The starting design is a 65-residue minibinder with two helices, and it has no reliably predicted placement on its target, a SpoIIAA family protein from Saccharospirillaceae. All structures and effects on binding described here come from computation, not experiment.

Target sequence: MAKGDIALKLPERFDFNHYQTFTDDYQKALGNGSVTRLVLDFSTVVYLDSSAIGMINMMYKKAKDANKTVCIRGAKGVAYDLLKLANIQKLIPME

Starting binder sequence: DSDDEEDEKLIKRLQKKLERLLEEFDEARKNGGDNIEEIKKKIQKENRKLFKVLEKVLERKAKRQ

Folding the sequences together gives this model.
């Protein structure tokens, strides 16, 4: 991990039930002056729904406003397919 | 293909609506608004709509392979 990266590990089933935790986590990262890139860690994600996709888009907008970058790491299977279908890769690199 | 184009447009439209609802939820949460549960119900409704479209598209792509 590069200096200035912070990893946000996402739950196995990433959905709207995690809105508060996800929002609190990325807002803390965005307020940290030492952080330059948020890494969304999908390594354990098996399922996400459309609200999770919307939550990711909202986080991206706030990161851009804070002059920080975002990437997605470890997305696989159906989760990867859903992110691609939603065109997330046009905004957020998927590594 | 025209079916792929129509589905992509529908997905984008539903995603934008859901994003607006999430922004409203965030504002209501921060300001202690009385309509938090109403906004949550709208989010759940739009989530179901978008998910049905995403499932249909994934099934269609799987059949093409």
């Amino acid at each position: 991990m590069a200096k200035g990266d912070i990893a946000l590990k996402l739950p196995e089933r990433f959905d709207f039930n995690h809105y508060q935790t996800f929002t609190d986590d990325y807002q803390k990262a965005l307020g940290n002056g030492s952080v330059t890139r948020l890494v969304l860690d999908f390594s354990t994600v098996v399922y996400l729904d459309s609200s999770a996709i919307g939550m990711i888009n909202m986080m991206y907008k706030k990161a851009k406003d804070a002059n920080k970058t975002v990437c997605i790491r470890g997305a696989k299977g159906v989760a990867y397919d859903l992110l691609k279908l939603a065109n997330i890769q046009k905004l957020i690199p998927m590594e | 293909d025209s079916d792929d184009e129509e589905d992509e447009k529908l997905i984008k439209r539903l995603q934008k609506k859901l994003e607006r609802l999430l922004e409203e939820f965030d504002e209501a949460r921060k300001n202690g608004g009385d309509n938090i549960e109403e906004i949550k119900k709208k989010i759940q409704k739009e989530n179901r709509k978008l998910f049905k479209v995403l499932e249909k598209v994934l099934e269609r792509k799987a059949k093409r392979q």

## Mutant 1: L22Y

Next to the starting design, the L22Y mutant is predicted to bind the target worse. The change puts a larger, aromatic side chain on binder helix 1, but neither design has a settled position, so contacts cannot explain the result.

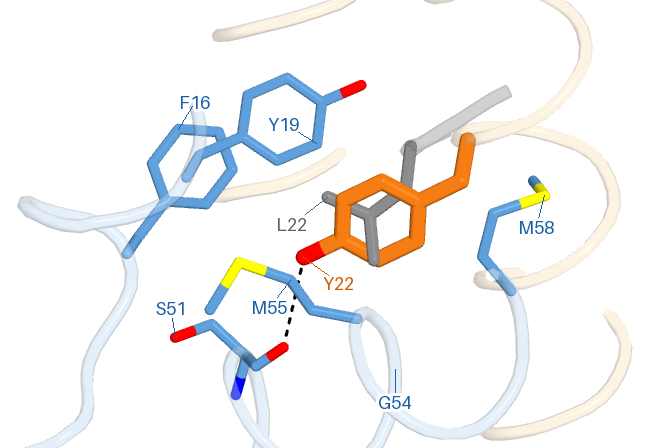
L22Y near target Phe16, Tyr19 and Gly54, with the old side chain gray, the new one orange and target residues blue. Here and below, any dashes link polar atoms that lie close in one sampled model; only those that persist from model to model count as bonds in the text.

## Mutant 2: Q15R

With Q15R, the complex is expected to be less stable. A neutral amide on helix 1 becomes a longer, positive side chain. Placement remains uncertain, leaving the cause unclear.

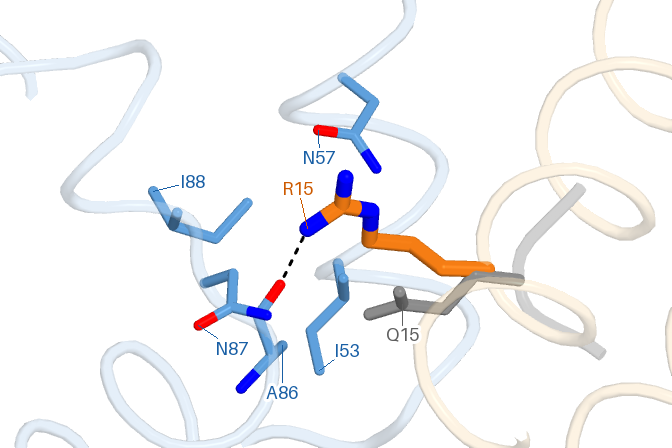
Q15R near target Ile53, Asn57 and Ala86.

## Mutant 3: Q15R+L54P

Engineering in Q15R+L54P is predicted to give the target a looser partner, again without a defined binding mode. Proline may disrupt helix 2, but Q15R is already unfavorable alone. The starting design remains the current lead.

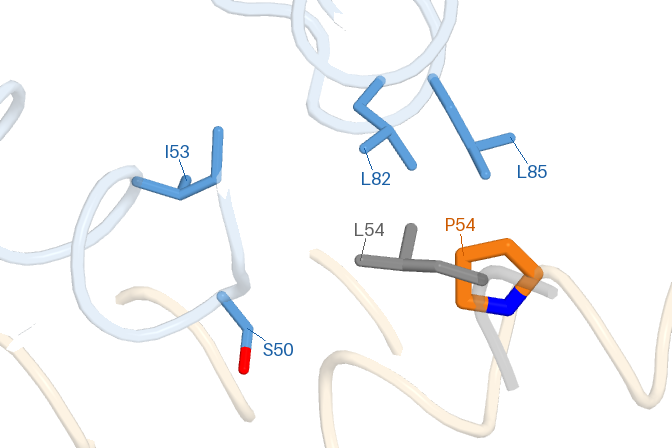
L54P near target Ile53, Leu82 and Leu85.

## Mutant 4: E19F

Compared with the current lead, the E19F mutant shows far better predicted binding. The binder now takes a definite position, with Phe19 of helix 1 against target Asn57, Met58 and Lys61. An aromatic ring probably covers the methionine and the lysine's hydrocarbon stem more favorably than glutamate, whose charge is costly to bury. E19F is carried forward.

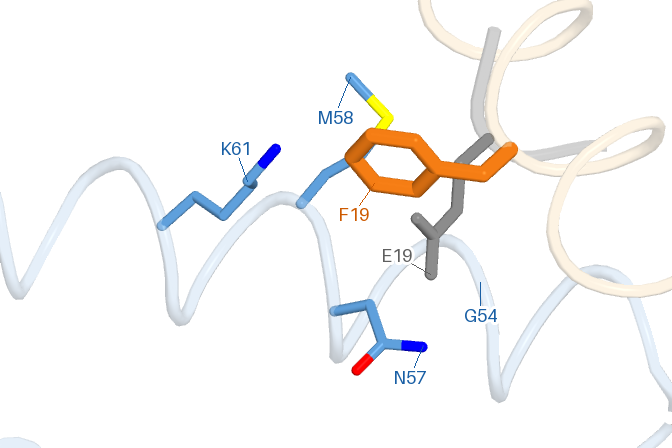
E19F near target Asn57, Met58 and Lys61.

## Mutant 5: D26F

If the binder acquires D26F, the modelled complex becomes far less stable. Binder Asp26 hydrogen-bonds to target Tyr19, touches Met58 and forms a salt bridge with Lys62. Phenylalanine can make neither polar interaction, which may explain why the mutant has no clear placement.

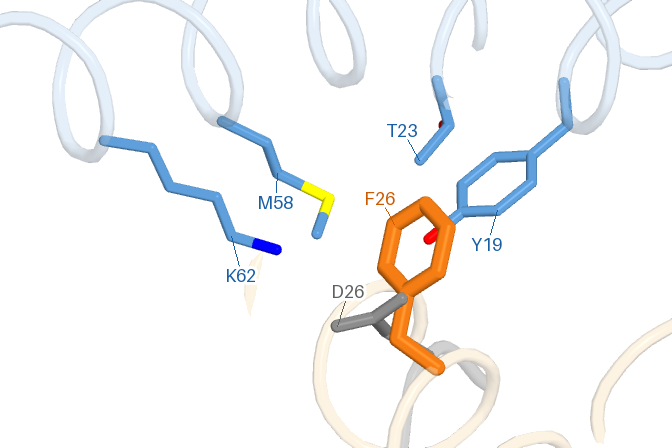
D26F laid onto the earlier design's pose, near target Tyr19, Met58 and Lys62.

## Mutant 6: I11L+F51L

The target is expected to find the I11L+F51L mutant a much looser partner. In the current lead, Ile11 rests on target Leu85, while Phe51 meets target Tyr47, Asp49 and Leu82 and hydrogen-bonds through its backbone to Ser50. The mutant loses its defined orientation. Both changes keep hydrophobic character, suggesting a problem of shape, but their effects cannot be separated.

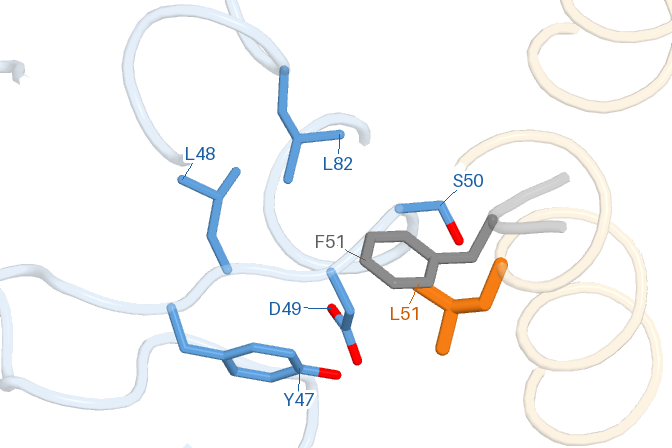
F51L near target Tyr47, Asp49, Ser50 and Leu82.

## Mutant 7: L22R+K61M

Relative to the current lead, L22R+K61M is computed to bind far worse. Binder Leu22 lies against target Phe16 and Gly54, whereas binder Lys61 only grazes target Leu85. The mutant cannot be placed reliably. A charge at the nonpolar Leu22 contact is the likelier cause, although the pair does not isolate it.

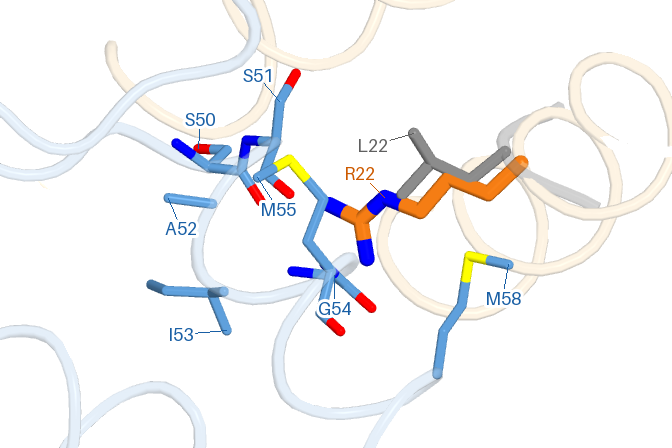
L22R laid onto the earlier design's pose, near target Ser51, Gly54 and Met58.

## Mutant 8: I43G

With I43G, the predicted complex is far less stable. Binder Ile43 contacts target Phe16, and the glycine mutant has no settled position. Glycine removes the side chain that meets the ring and may also loosen helix 2.

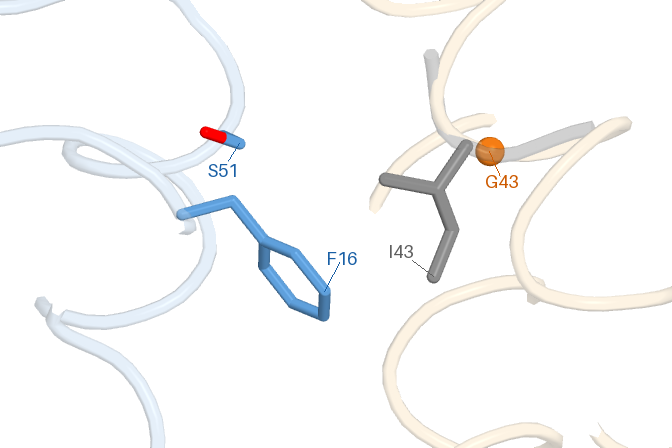
I43G near target Phe16 and Ser51.

## Mutant 9: N47R

Introducing N47R is predicted to make the binder a much looser partner. Binder Asn47 touches and hydrogen-bonds to target Asp49, and also bonds to the backbone of Ser50 and Ser51. Although arginine could in principle pair with Asp49, the binding mode becomes uncertain, plausibly because it is too long for this site.

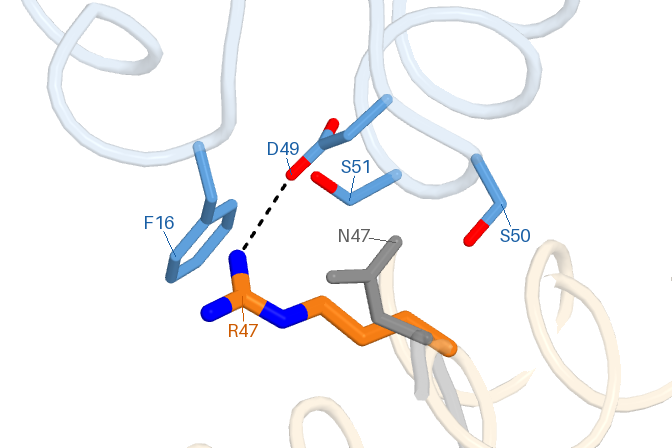
N47R near target Asp49, Ser50 and Ser51.

## Mutant 10: I11F

Next to the current lead, the I11F mutant is modelled as binding far worse. The contact between binder Ile11 and target Leu85 gives way to an unresolved interface. This spot may favor the compact, branched shape of isoleucine, which would also fit the I11L+F51L result.

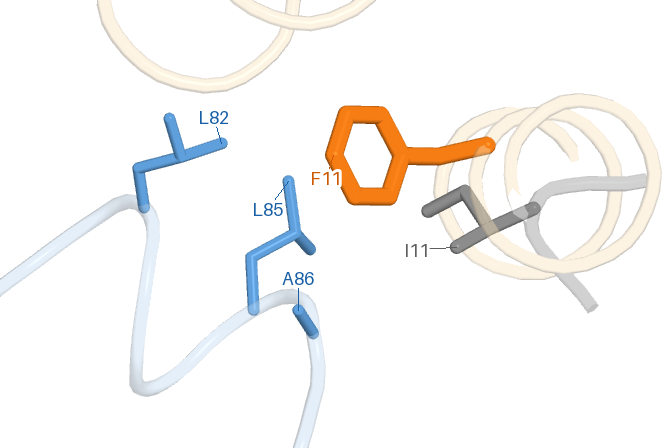
I11F near target Leu82, Leu85 and Ala86.

## Mutant 11: L54M

Once the binder acquires L54M, the complex is expected to be far more stable. Binder Leu54 contacts target Leu82 and Leu85; methionine keeps both and also reaches Ala86. Its flexible, unbranched chain probably follows this hydrophobic surface more closely. Elsewhere, binder Asn47 gains packing against target Ser51. L54M joins E19F in the current lead.

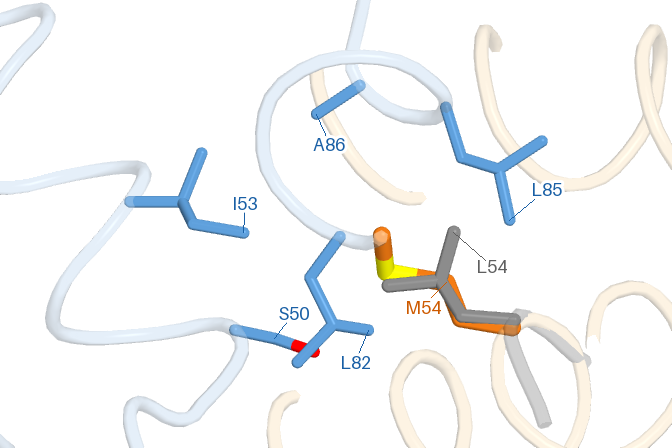
L54M near target Leu82, Leu85 and Ala86.

## Mutant 12: L58E

Engineering in L58E gives the target a far looser predicted partner. Binder Leu58 covers target Asp81, Leu82 and Leu85, whereas the mutant has no dependable placement. Glutamate likely suits the leucines poorly and may be repelled by Asp81.

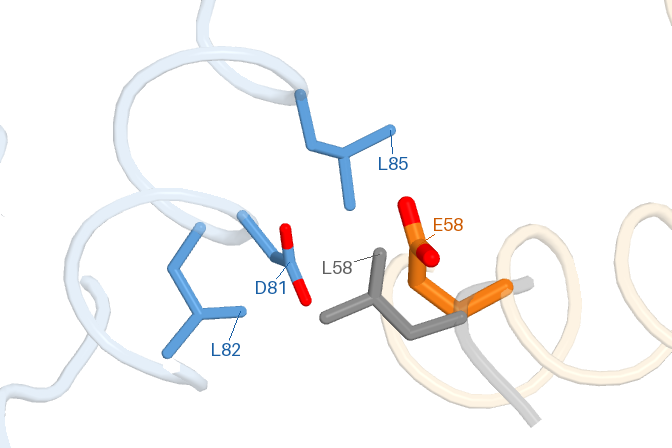
L58E near target Asp81, Leu82 and Leu85.

## Mutant 13: L22R

Against the current lead, L22R alone is predicted to bind far worse. No defined interface replaces the fit of binder Leu22 on target Phe16 and Gly54. The change is therefore damaging without K61M, probably because this surface accommodates a long, charged side chain poorly.

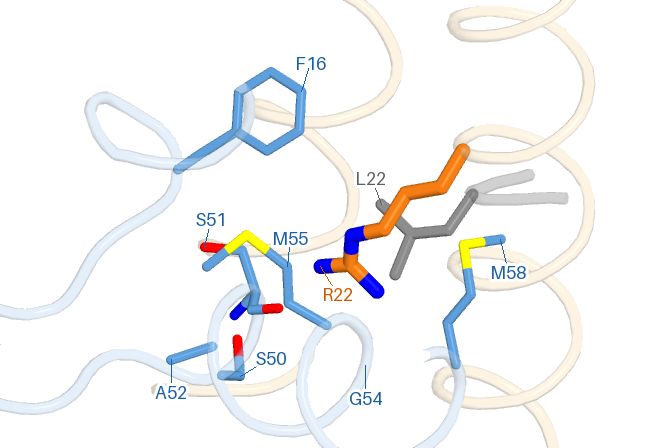
L22R near target Phe16, Ser51 and Gly54.

## Mutant 14: I43V+F51T

With I43V+F51T, the computed complex is more stable. Binder Val43 keeps the contact with target Phe16. Thr51 gives up the ring's packing against target Tyr47, Asp49 and Leu82, but retains the backbone hydrogen bond to Ser50 and adds bonds to that serine's backbone and side chain.

On helix 1, binder Phe19 leaves target Met58 and gains Ile53 and Gly54, while binder Leu22 gains target Ser51. Binder Asn47 loses a hydrogen bond to Ser51. The polar pairing with Ser50 may drive the improvement, but neither change is tested alone. Both are carried forward.

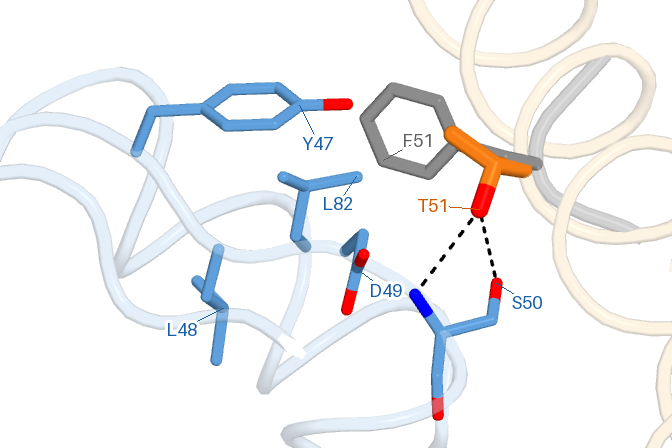
F51T near target Tyr47, Asp49, Ser50 and Leu82.

## Mutant 15: Q15K

The target is expected to find the Q15K mutant an essentially unchanged partner. Like Gln15, binder Lys15 hydrogen-bonds to the backbone of target Ala86, though it no longer packs there. Gains and losses around target Asp49, Ser50 and Ser51 appear to balance. The change is not kept.

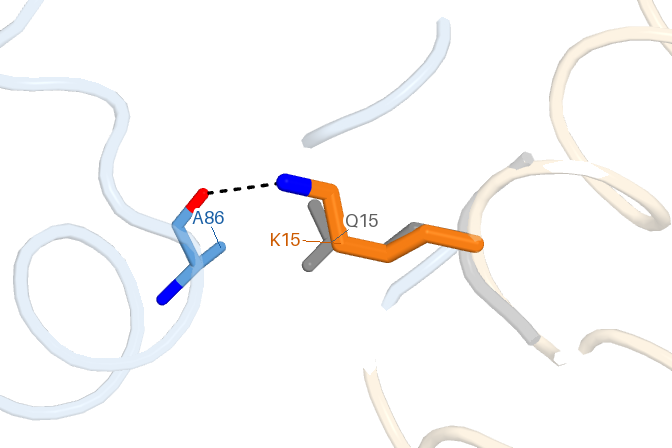
Q15K near target Ala86.

## Mutant 16: L22T

Compared with the current lead, L22T is predicted to bind far worse. Binder Leu22 contacts target Phe16, Ser51 and Gly54, but threonine meets only Met58. Binder Phe19 also trades target Ile53 and Gly54 for Met58. Together with the tyrosine and arginine results, this suggests that position 22 needs a medium-sized aliphatic side chain.

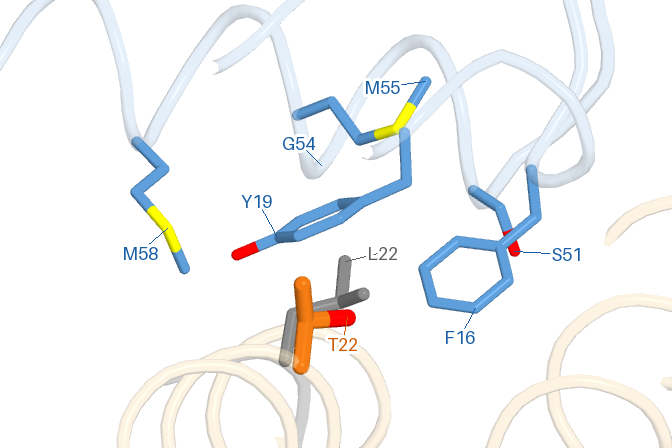
L22T near target Phe16, Ser51, Gly54 and Met58.

## Mutant 17: N47S

If the binder acquires N47S, the modelled complex is about as stable as before. Serine keeps the packing on target Ser51 and the bond to its backbone, but loses asparagine's contacts with Asp49 and Ser50. Binder Leu22 also parts from Ser51. Given the arginine result, a small polar side chain may matter more here than any particular bond. The change is not kept.

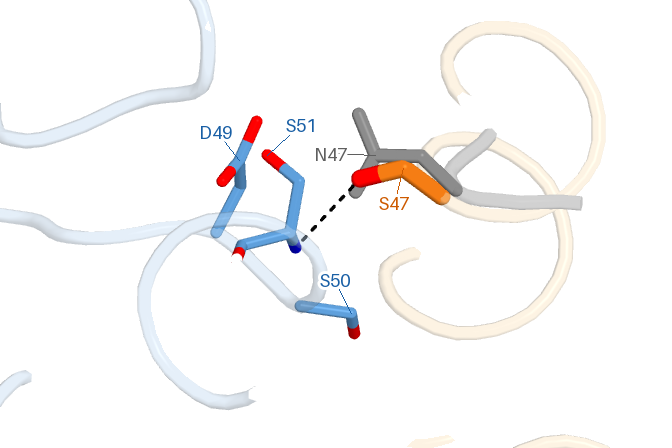
N47S near target Asp49, Ser50 and Ser51.

## Final design

The best design carries E19F+I43V+F51T+L54M. It has a confidently modelled interface and is predicted to bind far better than the starting design.

Final binder sequence: DSDDEEDEKLIKRLQKKLFRLLEEFDEARKNGGDNIEEIKKKVQKENRKLTKVMEKVLERKAKRQ

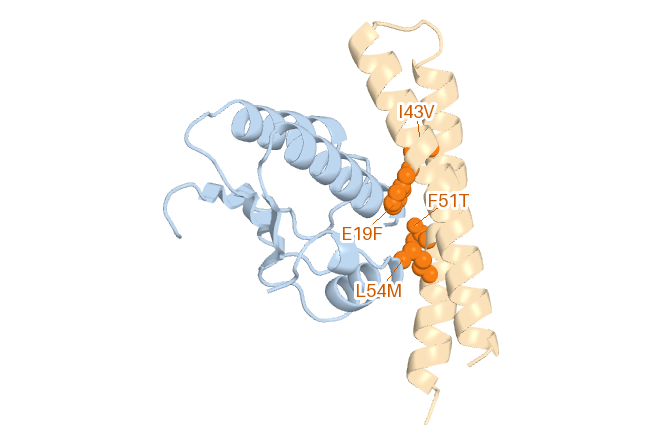
The final complex, with the target pale blue, the binder pale orange and the side chains changed by E19F+I43V+F51T+L54M as orange spheres.

## What the target wants from a binder

The predictions favor nonpolar cover for two target surfaces. The first, around target Phe16, Ile53 and Gly54, takes an aromatic ring at binder position 19, leucine at 22, and valine or isoleucine at 43. The second, around target Leu82, Leu85 and Ala86, takes binder Ile11, Leu58 and a flexible methionine at 54.

Polar contacts complete the interface. Target Asp49, Ser50 and Ser51 appear to suit small hydrogen-bonding residues: asparagine or serine at binder position 47 and threonine at 51, the latter tested only alongside Val43. Binder Asp26 engages target Tyr19 and Lys62, and either glutamine or lysine at binder position 15 reaches the backbone of target Ala86.

The predictions disfavor charge at binder positions 22 and 58, threonine or tyrosine at 22, phenylalanine at 11 or 26, glycine at 43 and arginine at 47.